# Single-residue changes in a nanobody designed against an ArsR-family regulator

The target is an ArsR-family transcriptional regulator from Peptoniphilus: MDLEKIKEEVDKFTRDEKVLNHLSGIFKVLADPTRLRIIYTLSMGELCVTDISETLEMTQSSISHQLAILKSRDLIKVRKVGRKSYYSLDDDHVLSLFEGGYEHASHKH

The starting binder is a nanobody (VHH) of 125 residues: EVQLVESGGGLVQPGGSLRLSCAASGFPLRIKIMSWVRQAPGKGLEWIGRIVLLGGTFYNPSLKSLVTISRDNSKNTLYLQMNSLRAEDTATYYCARVAINGIQNEPNLIGLDYWGQGTTVTVSS

A model of the two together, with the target as the first chain:
Amino acid sequence: MDLEKIKEEVDKFTRDEKVLNHLSGIFKVLADPTRLRIIYTLSMGELCVTDISETLEMTQSSISHQLAILKSRDLIKVRKVGRKSYYSLDDDHVLSLFEGGYEHASHKH
Amino acid sequence: EVQLVESGGGLVQPGGSLRLSCAASGFPLRIKIMSWVRQAPGKGLEWIGRIVLLGGTFYNPSLKSLVTISRDNSKNTLYLQMNSLRAEDTATYYCARVAINGIQNEPNLIGLDYWGQGTTVTVSS
């Protein structure tokens, strides 16, 4: 084992403070069951607040608040059509994060 | 490079069954929503169904009783099981990958970013 080379790699990662802080923020946002339910819902399609509210049986004001939190870490994006806003997952990485976490959490063997 | 390769098509008698395969490469199938689509000769595209991230399946209501979509993540392969086949099921069958924001409503033929070459099924006595 080459601990000096390992230390160099860790130092490179650590010095990118903006990325490290953003990465930490992404996991903090994902550490919430309601936001995970929203992510799974959006994995199946682009939806407006009303659709998400009906699907999850939560108020539109609560869903809007949660969407703002998800958007603040670039986990979702919004497309505006007239006065309606349609939300979807930002990219394939969000799907990968969700699936990896779900697979680990559901492992039985 | 993303590739989708369908196989398992051929000639089958009315009432018969057939399982189509779609081998995916260049991405893990388990993190994508995948669709099956068909096109009968001289006709437009018809959405058959899709399998979503956690394995749930959605079907075209007119085909729901005749088809089953499944996947094997260890083989990176998508399947379409078809039963009680009829002459009207004669078509070229495609698997296609759904772009991250491509699913909106049924029928969903919009937002499919990669397609296989198709496999032909002929139902004839």

The site on the target includes the helical residues Y40 to M44, the loop from G45 to L47, and D51 in the next helix. It also takes in strand residues K77, S88 and L89, loop residue D91, and a helical surface formed by D92, L95, S96, F98, E99 and Y102. Numbering runs sequentially along each chain and follows no antibody convention.

All structures and binding effects described here are computational predictions, and none is an experimental measurement. Each candidate carries one change to the running best and is compared with it. At first the running best is the starting design, which cannot be placed on the target with confidence.

## 1. I103->L

The first candidate exchanges binder I103, in CDR3, for its isomer leucine. Because the starting pose is uncertain, the isoleucine has no assignable partners. The predicted verdict on I103->L is a loss. The pose remains uncertain, so contacts cannot explain the result, and the starting design is retained.

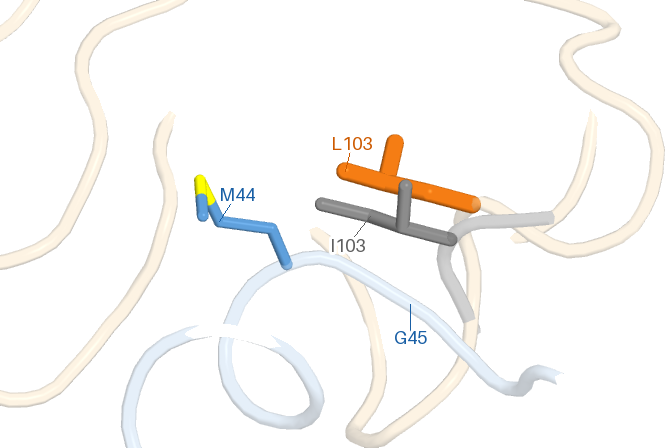
I103->L is shown near target M44 and G45, with the old side chain in gray, the new one in orange and target residues in blue. Only one of the repeated predictions is pictured each time, with dashes for its possible hydrogen bonds; the description keeps to bonds found in a majority of the models.

## 2. N101->S

Binder N101, also in CDR3 and without reliable contacts, becomes the shorter polar residue serine. In the prediction, N101->S appears detrimental to binding. No dependable pose emerges for this candidate either. The asparagine amide may offer something that a hydroxyl cannot, but there is no structural evidence to say what.

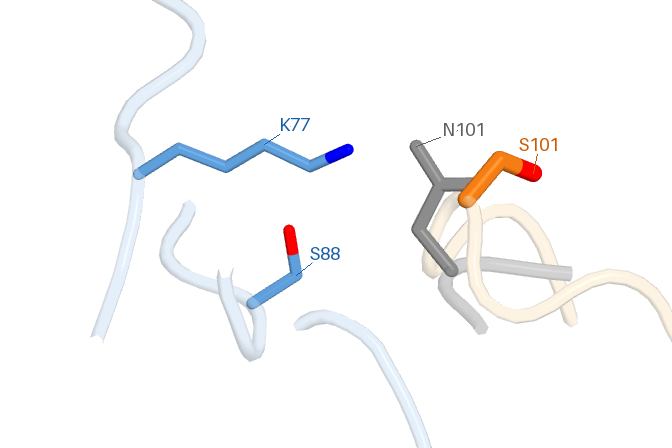
N101->S is shown with target K77 and S88.

## 3. L54->D

In CDR2, binder L54, whose partners are unresolved, gives way to aspartate, similar in shape but negatively charged. Relative to the running best, computed binding deteriorates. The candidate's placement is again doubtful. One possible reading is that this position prefers a nonpolar group, since a carboxylate is costly to remove from water.

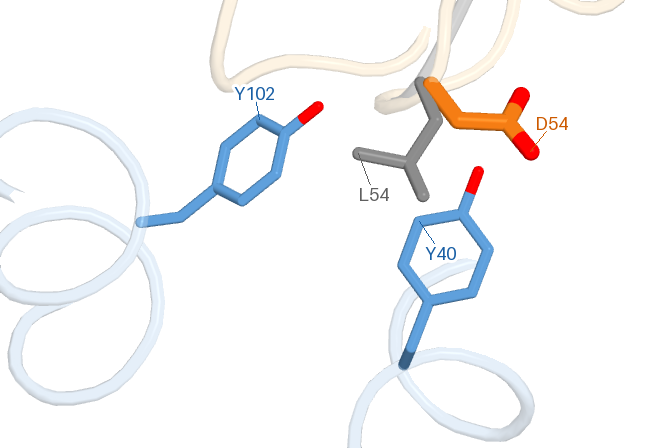
L54->D is shown with target Y40 and Y102, the old binder being laid onto the new pose.

## 4. I33->Y

Binder I33 in CDR1, likewise without defined contacts, is replaced by the larger, aromatic tyrosine. I33->Y weakens the modelled association with the target. The ring cannot be positioned reliably, so the suggestion that it is too bulky for this position rests on its chemistry alone.

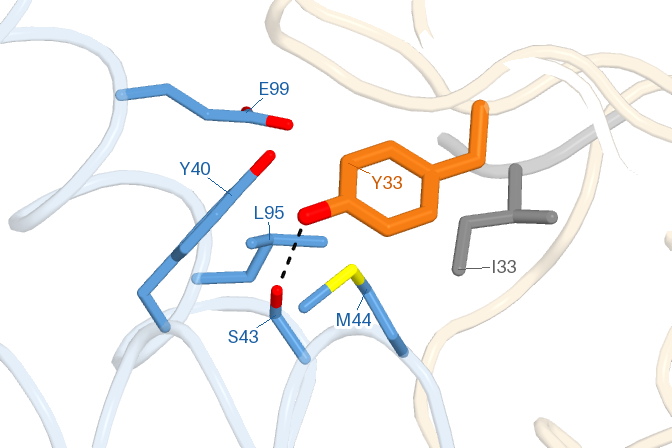
I33->Y is shown with target Y40, S43, M44, L95 and E99.

## 5. I31->M

This candidate trades the branched side chain of binder I31, a CDR1 residue with no established partners, for a longer and more flexible methionine. I31->M is predicted to make the nanobody a poorer binder of the target. No trustworthy pose is available to show why, and the starting design remains the running best.

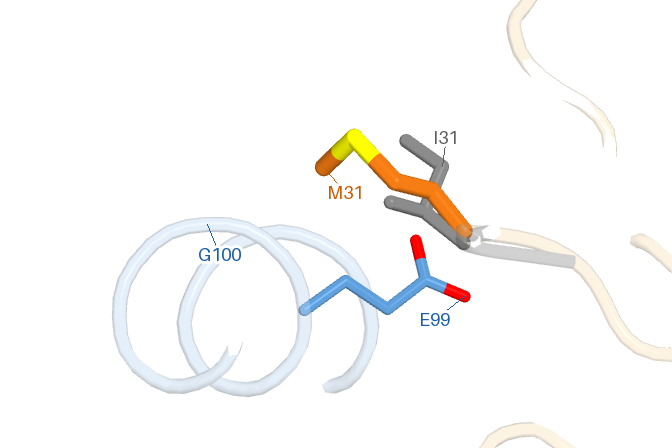
I31->M is shown with target E99 and G100, the old binder being laid onto the new pose.

## 6. I103->P

Binder I103 in CDR3, still without assignable contacts, now becomes proline. The computed verdict is a gain, and I103->P is carried forward. The nanobody now adopts a credible pose, in which P103 only grazes target E46. So little contact suggests an indirect benefit: this part of CDR3 may settle more readily without a large aliphatic side chain such as isoleucine or leucine.

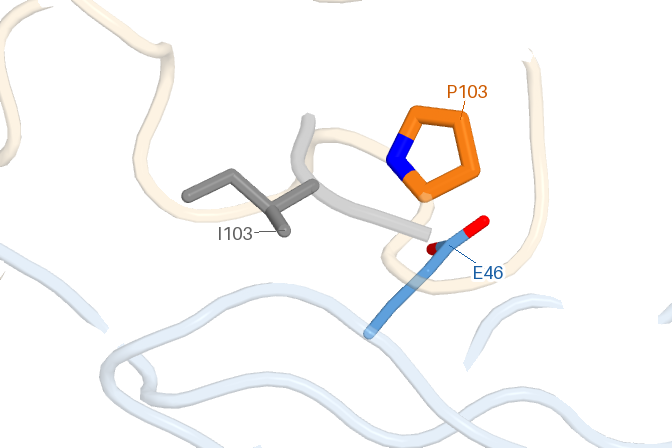
I103->P is shown with target E46, the old binder being laid onto the new pose.

## 7. R30->V

Binder R30 in CDR1 lies against target E99 and forms a salt bridge with it. The candidate substitutes a short, uncharged valine. R30->V appears strongly detrimental to predicted binding, and the complex loses its well-defined pose. Valine has neither the reach nor the charge to pair with the glutamate, which suggests that the salt bridge helps anchor CDR1 on the target helix.

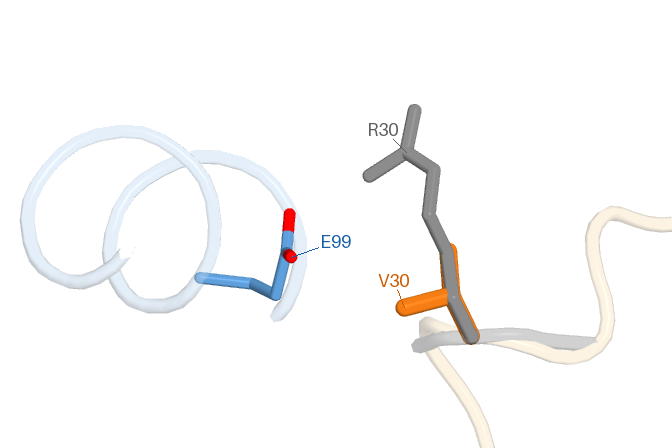
R30->V is shown with target E99, the variant being laid onto the earlier design's pose.

## 8. V52->A

Binder V52 in CDR2, which packs against target M44, is trimmed to alanine. Relative to the running best, modelled binding deteriorates sharply. The nanobody can no longer be placed with assurance. Alanine is probably too short to cover the methionine, so even this small deletion of nonpolar surface may undo an important contact.

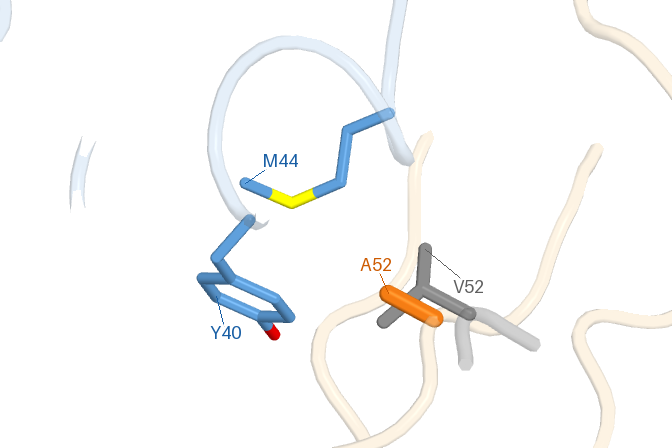
V52->A is shown with target Y40 and M44.

## 9. L54->S

In the running best, binder L54 in CDR2 rests against an aromatic cluster of target Y40, F98 and Y102. Here it becomes serine. L54->S greatly weakens the predicted association, leaving no reliable pose. A small polar side chain is a poor partner for these rings, and a need for hydrophobic packing would also account for the earlier result with aspartate.

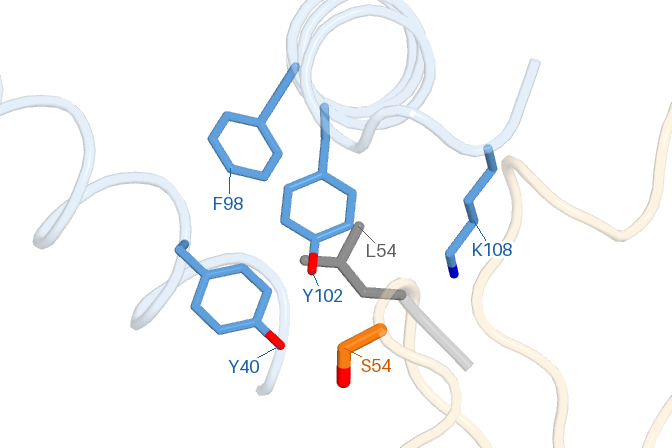
L54->S is shown with target Y40, F98, Y102 and K108.

## 10. I33->V

Binder I33 in CDR1 packs against target M44, and valine shortens it by one carbon while preserving its branching. I33->V is predicted to make the nanobody a far better binder, and it joins I103->P in the running best.

V33 makes only light contact with target S43 and M44, so its own packing does not explain the gain. The smaller residue may relieve crowding and let the neighboring loops sit better, an inference consistent with the loss for tyrosine.

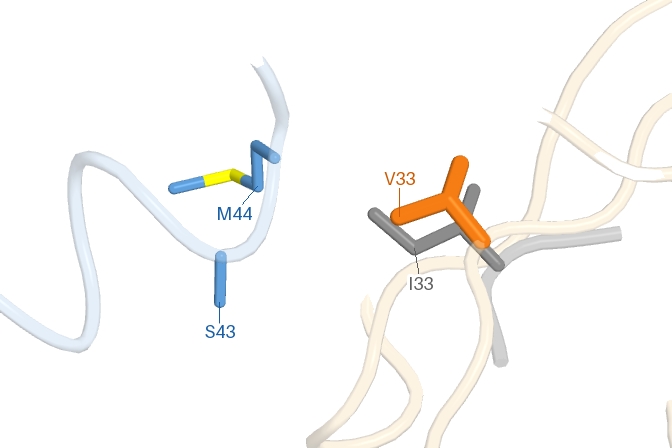
I33->V is shown with target S43 and M44.

## 11. L53->F

Binder L53 in CDR2 lies against target L95, F98 and E99, and the candidate enlarges it to phenylalanine. The modelled verdict is a loss. F53 still meets target F98 and E99 and reaches Y40 and Y102, but it leaves L95. Meanwhile, binder L54 loses target F98, and binder F58 loses target M44. The ring seems to intrude on the aromatic patch that L54 already serves, disturbing the surrounding fit.

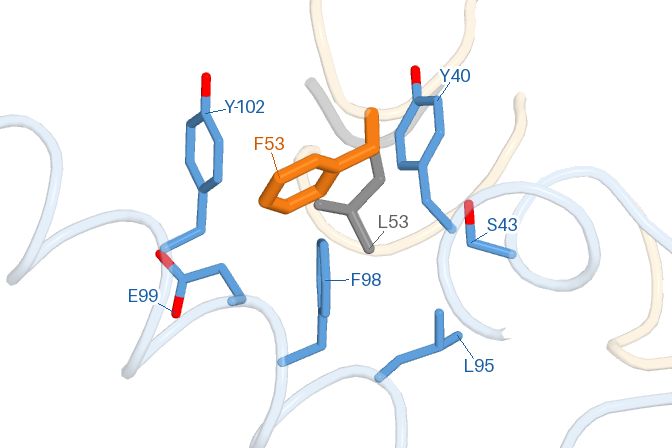
L53->F is shown with target Y40, S43, L95, F98, E99 and Y102.

## 12. N101->K

Binder N101 in CDR3, which brushes target E46 and S88, is replaced by a long, positively charged lysine. Relative to the running best, expected binding deteriorates severely. The pose becomes uncertain, despite the nearby glutamate that might have attracted a lysine. Asparagine's faint contacts do not explain so large an effect. Since serine also fares worse, its particular size and amide group may support the shape of CDR3.

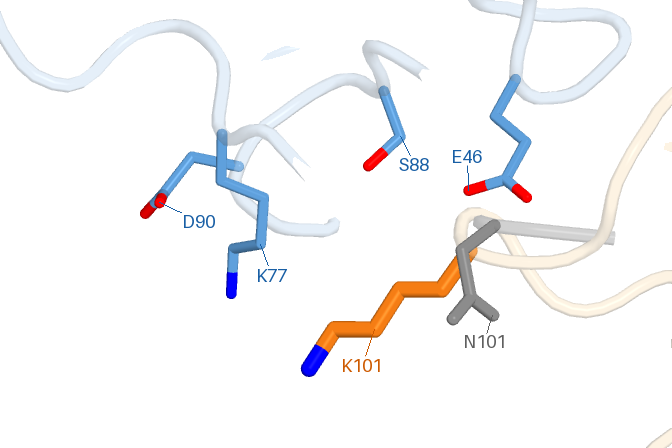
N101->K is shown with target E46, K77, S88 and D90.

## 13. L54->W

Tryptophan replaces binder L54, the CDR2 residue that contacts target Y40, F98 and Y102. L54->W weakens the computed association with the target. W54 keeps those aromatic partners and adds target E99, but the adjacent binder L53 loses its packing against target L95 and E99. The indole probably displaces its neighbor. Together with aspartate and serine, this points to a position that needs a hydrophobic side chain of moderate size.

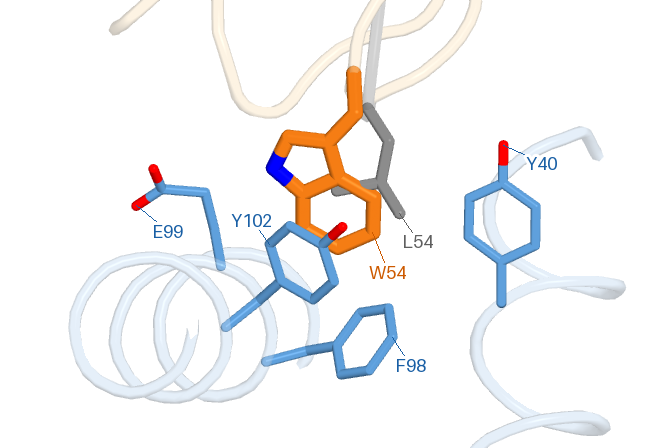
L54->W is shown with target Y40, F98, E99 and Y102.

## 14. G102->A

Binder G102 in CDR3 forms a backbone-to-backbone hydrogen bond with target E46, and alanine adds a methyl group at this position. G102->A makes the nanobody a better binder in the prediction and is carried forward.

A102 preserves the hydrogen bond, and binder Q104 gains its own backbone bond to target E46, while binder F58 ceases to pack against target M44. Alanine is less flexible than glycine and may favor a CDR3 conformation that pairs with the target loop.

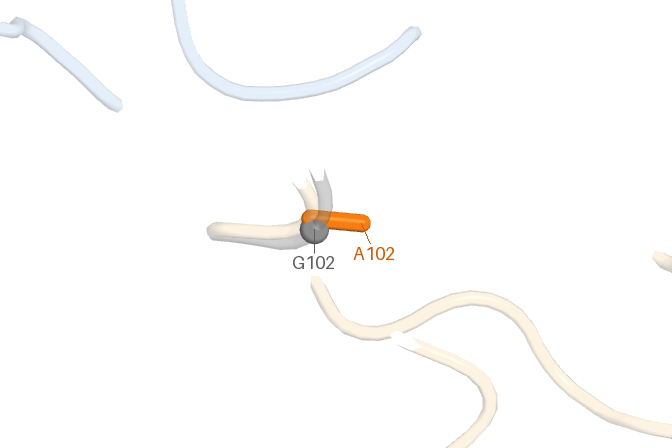
G102->A is shown alone, as no target residue is close enough to be drawn.

## 15. R97->Y

Binder R97, at the base of CDR3, has only marginal contact with target D92. The candidate puts tyrosine in its place. R97->Y is predicted to make the nanobody a much poorer binder. Y97 has no persistent target partner, and binder I31 loses its packing against target L95, although binder F58 regains target M44. The arginine may complement this acidic part of the target or support the adjacent loops, but the contacts do not distinguish these possibilities.

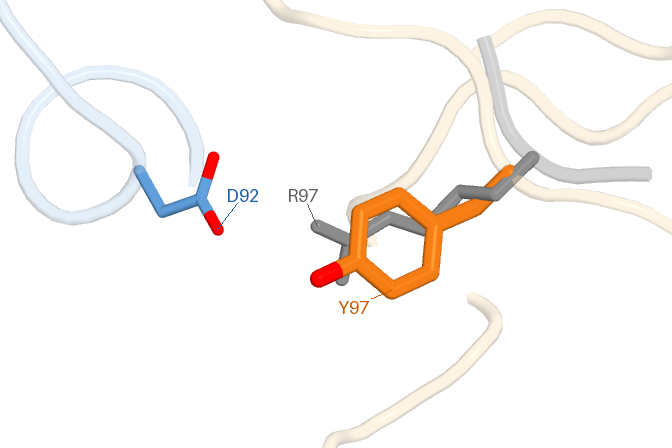
R97->Y is shown with target D92.

## 16. N105->T

Binder N105 in CDR3, which forms a hydrogen bond with target D51, becomes threonine. The predicted verdict is roughly neutral, and the running best keeps asparagine. T105 lacks the hydrogen bond and only skims target L47 and D51. The bond may contribute little overall, as is common when water can satisfy the same polar groups.

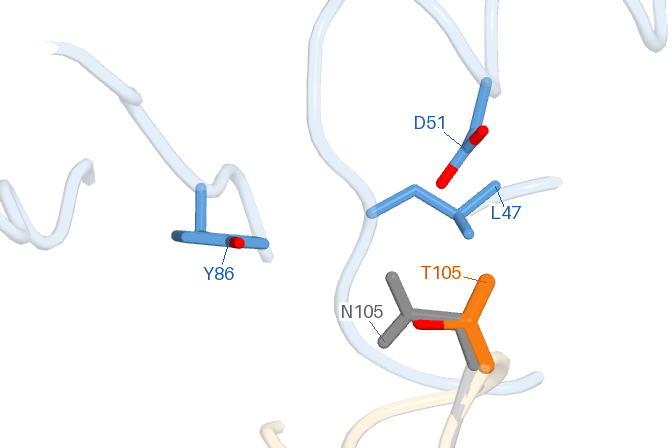
N105->T is shown with target L47, D51 and Y86.

## 17. I100->N

Binder I100 in CDR3 packs against target L89, D91 and L95, and it is changed to the polar asparagine. I100->N appears detrimental to modelled binding. N100 forms a hydrogen bond with target D92 in place of that packing, and binder I31 also loses its hold on target L95. The new polar interaction evidently fails to compensate, probably because the target's leucines are better covered by a nonpolar side chain.

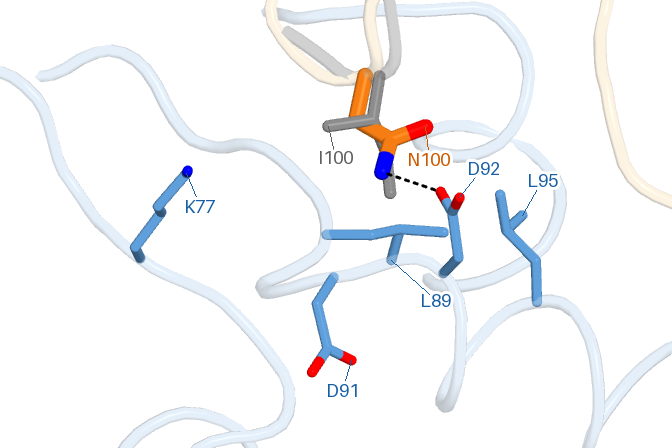
I100->N is shown with target K77, L89, D91, D92 and L95.

## 18. P103->S

Binder P103 in CDR3, in slight contact with target E46, is exchanged for serine. Relative to the running best, predicted binding persists essentially unchanged, and proline is retained. S103 touches the glutamate just as lightly. Since flexible serine does about as well, the earlier gain more likely comes from removing isoleucine than from the rigidity of proline.

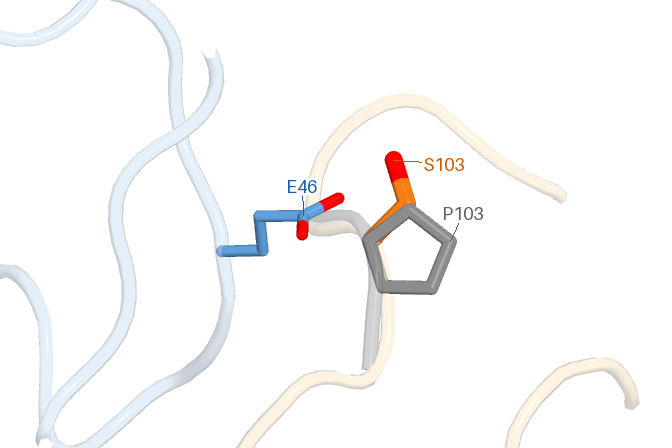
P103->S is shown with target E46.

## The final design and what the target favors

The best design overall carries I33->V/G102->A/I103->P. It is predicted to bind far better than the start, and its interface is modelled with confidence.

Its sequence is: EVQLVESGGGLVQPGGSLRLSCAASGFPLRIKVMSWVRQAPGKGLEWIGRIVLLGGTFYNPSLKSLVTISRDNSKNTLYLQMNSLRAEDTATYYCARVAINAPQNEPNLIGLDYWGQGTTVTVSS

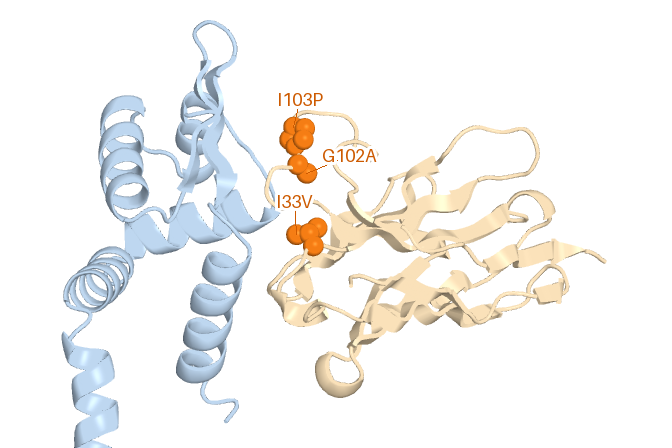
The whole final complex is shown with the target in pale blue, the binder in pale orange and the side chains that differ from the start as orange spheres.

The predictions favor a hydrophobic center built from medium-sized aliphatic side chains. Binder V52 covers target M44, binder L53 lies on target L95, F98 and E99, and binder L54 meets target Y40, F98 and Y102. Binder I31 and I100 complete the packing around target L95. Shortening position 52, making 54 or 100 polar, or placing a large aromatic residue at 53 or 54 lowers predicted binding.

Around this center, the modelled interface matches the target's acidic residues with positive charge. Binder R30 forms a salt bridge with target E99, and binder K32 forms one with target D92, although no candidate tests K32. Binder R97 and N101 are also best retained, because their light contacts understate the predicted cost of the replacements tried.

Along the target loop, the predictions favor backbone pairing, with alanine preferred to glycine at binder position 102. Binder A102 and Q104 both bond to the backbone of target E46. Q104, itself never varied, also bonds to the backbones of target T41 and G45 and packs against target M44, G45 and L47. Binder position 105 accepts asparagine or threonine about equally. Elsewhere the predictions favor avoiding bulk, with proline or serine preferred to a large aliphatic residue at binder position 103, and valine preferred to isoleucine or tyrosine at position 33.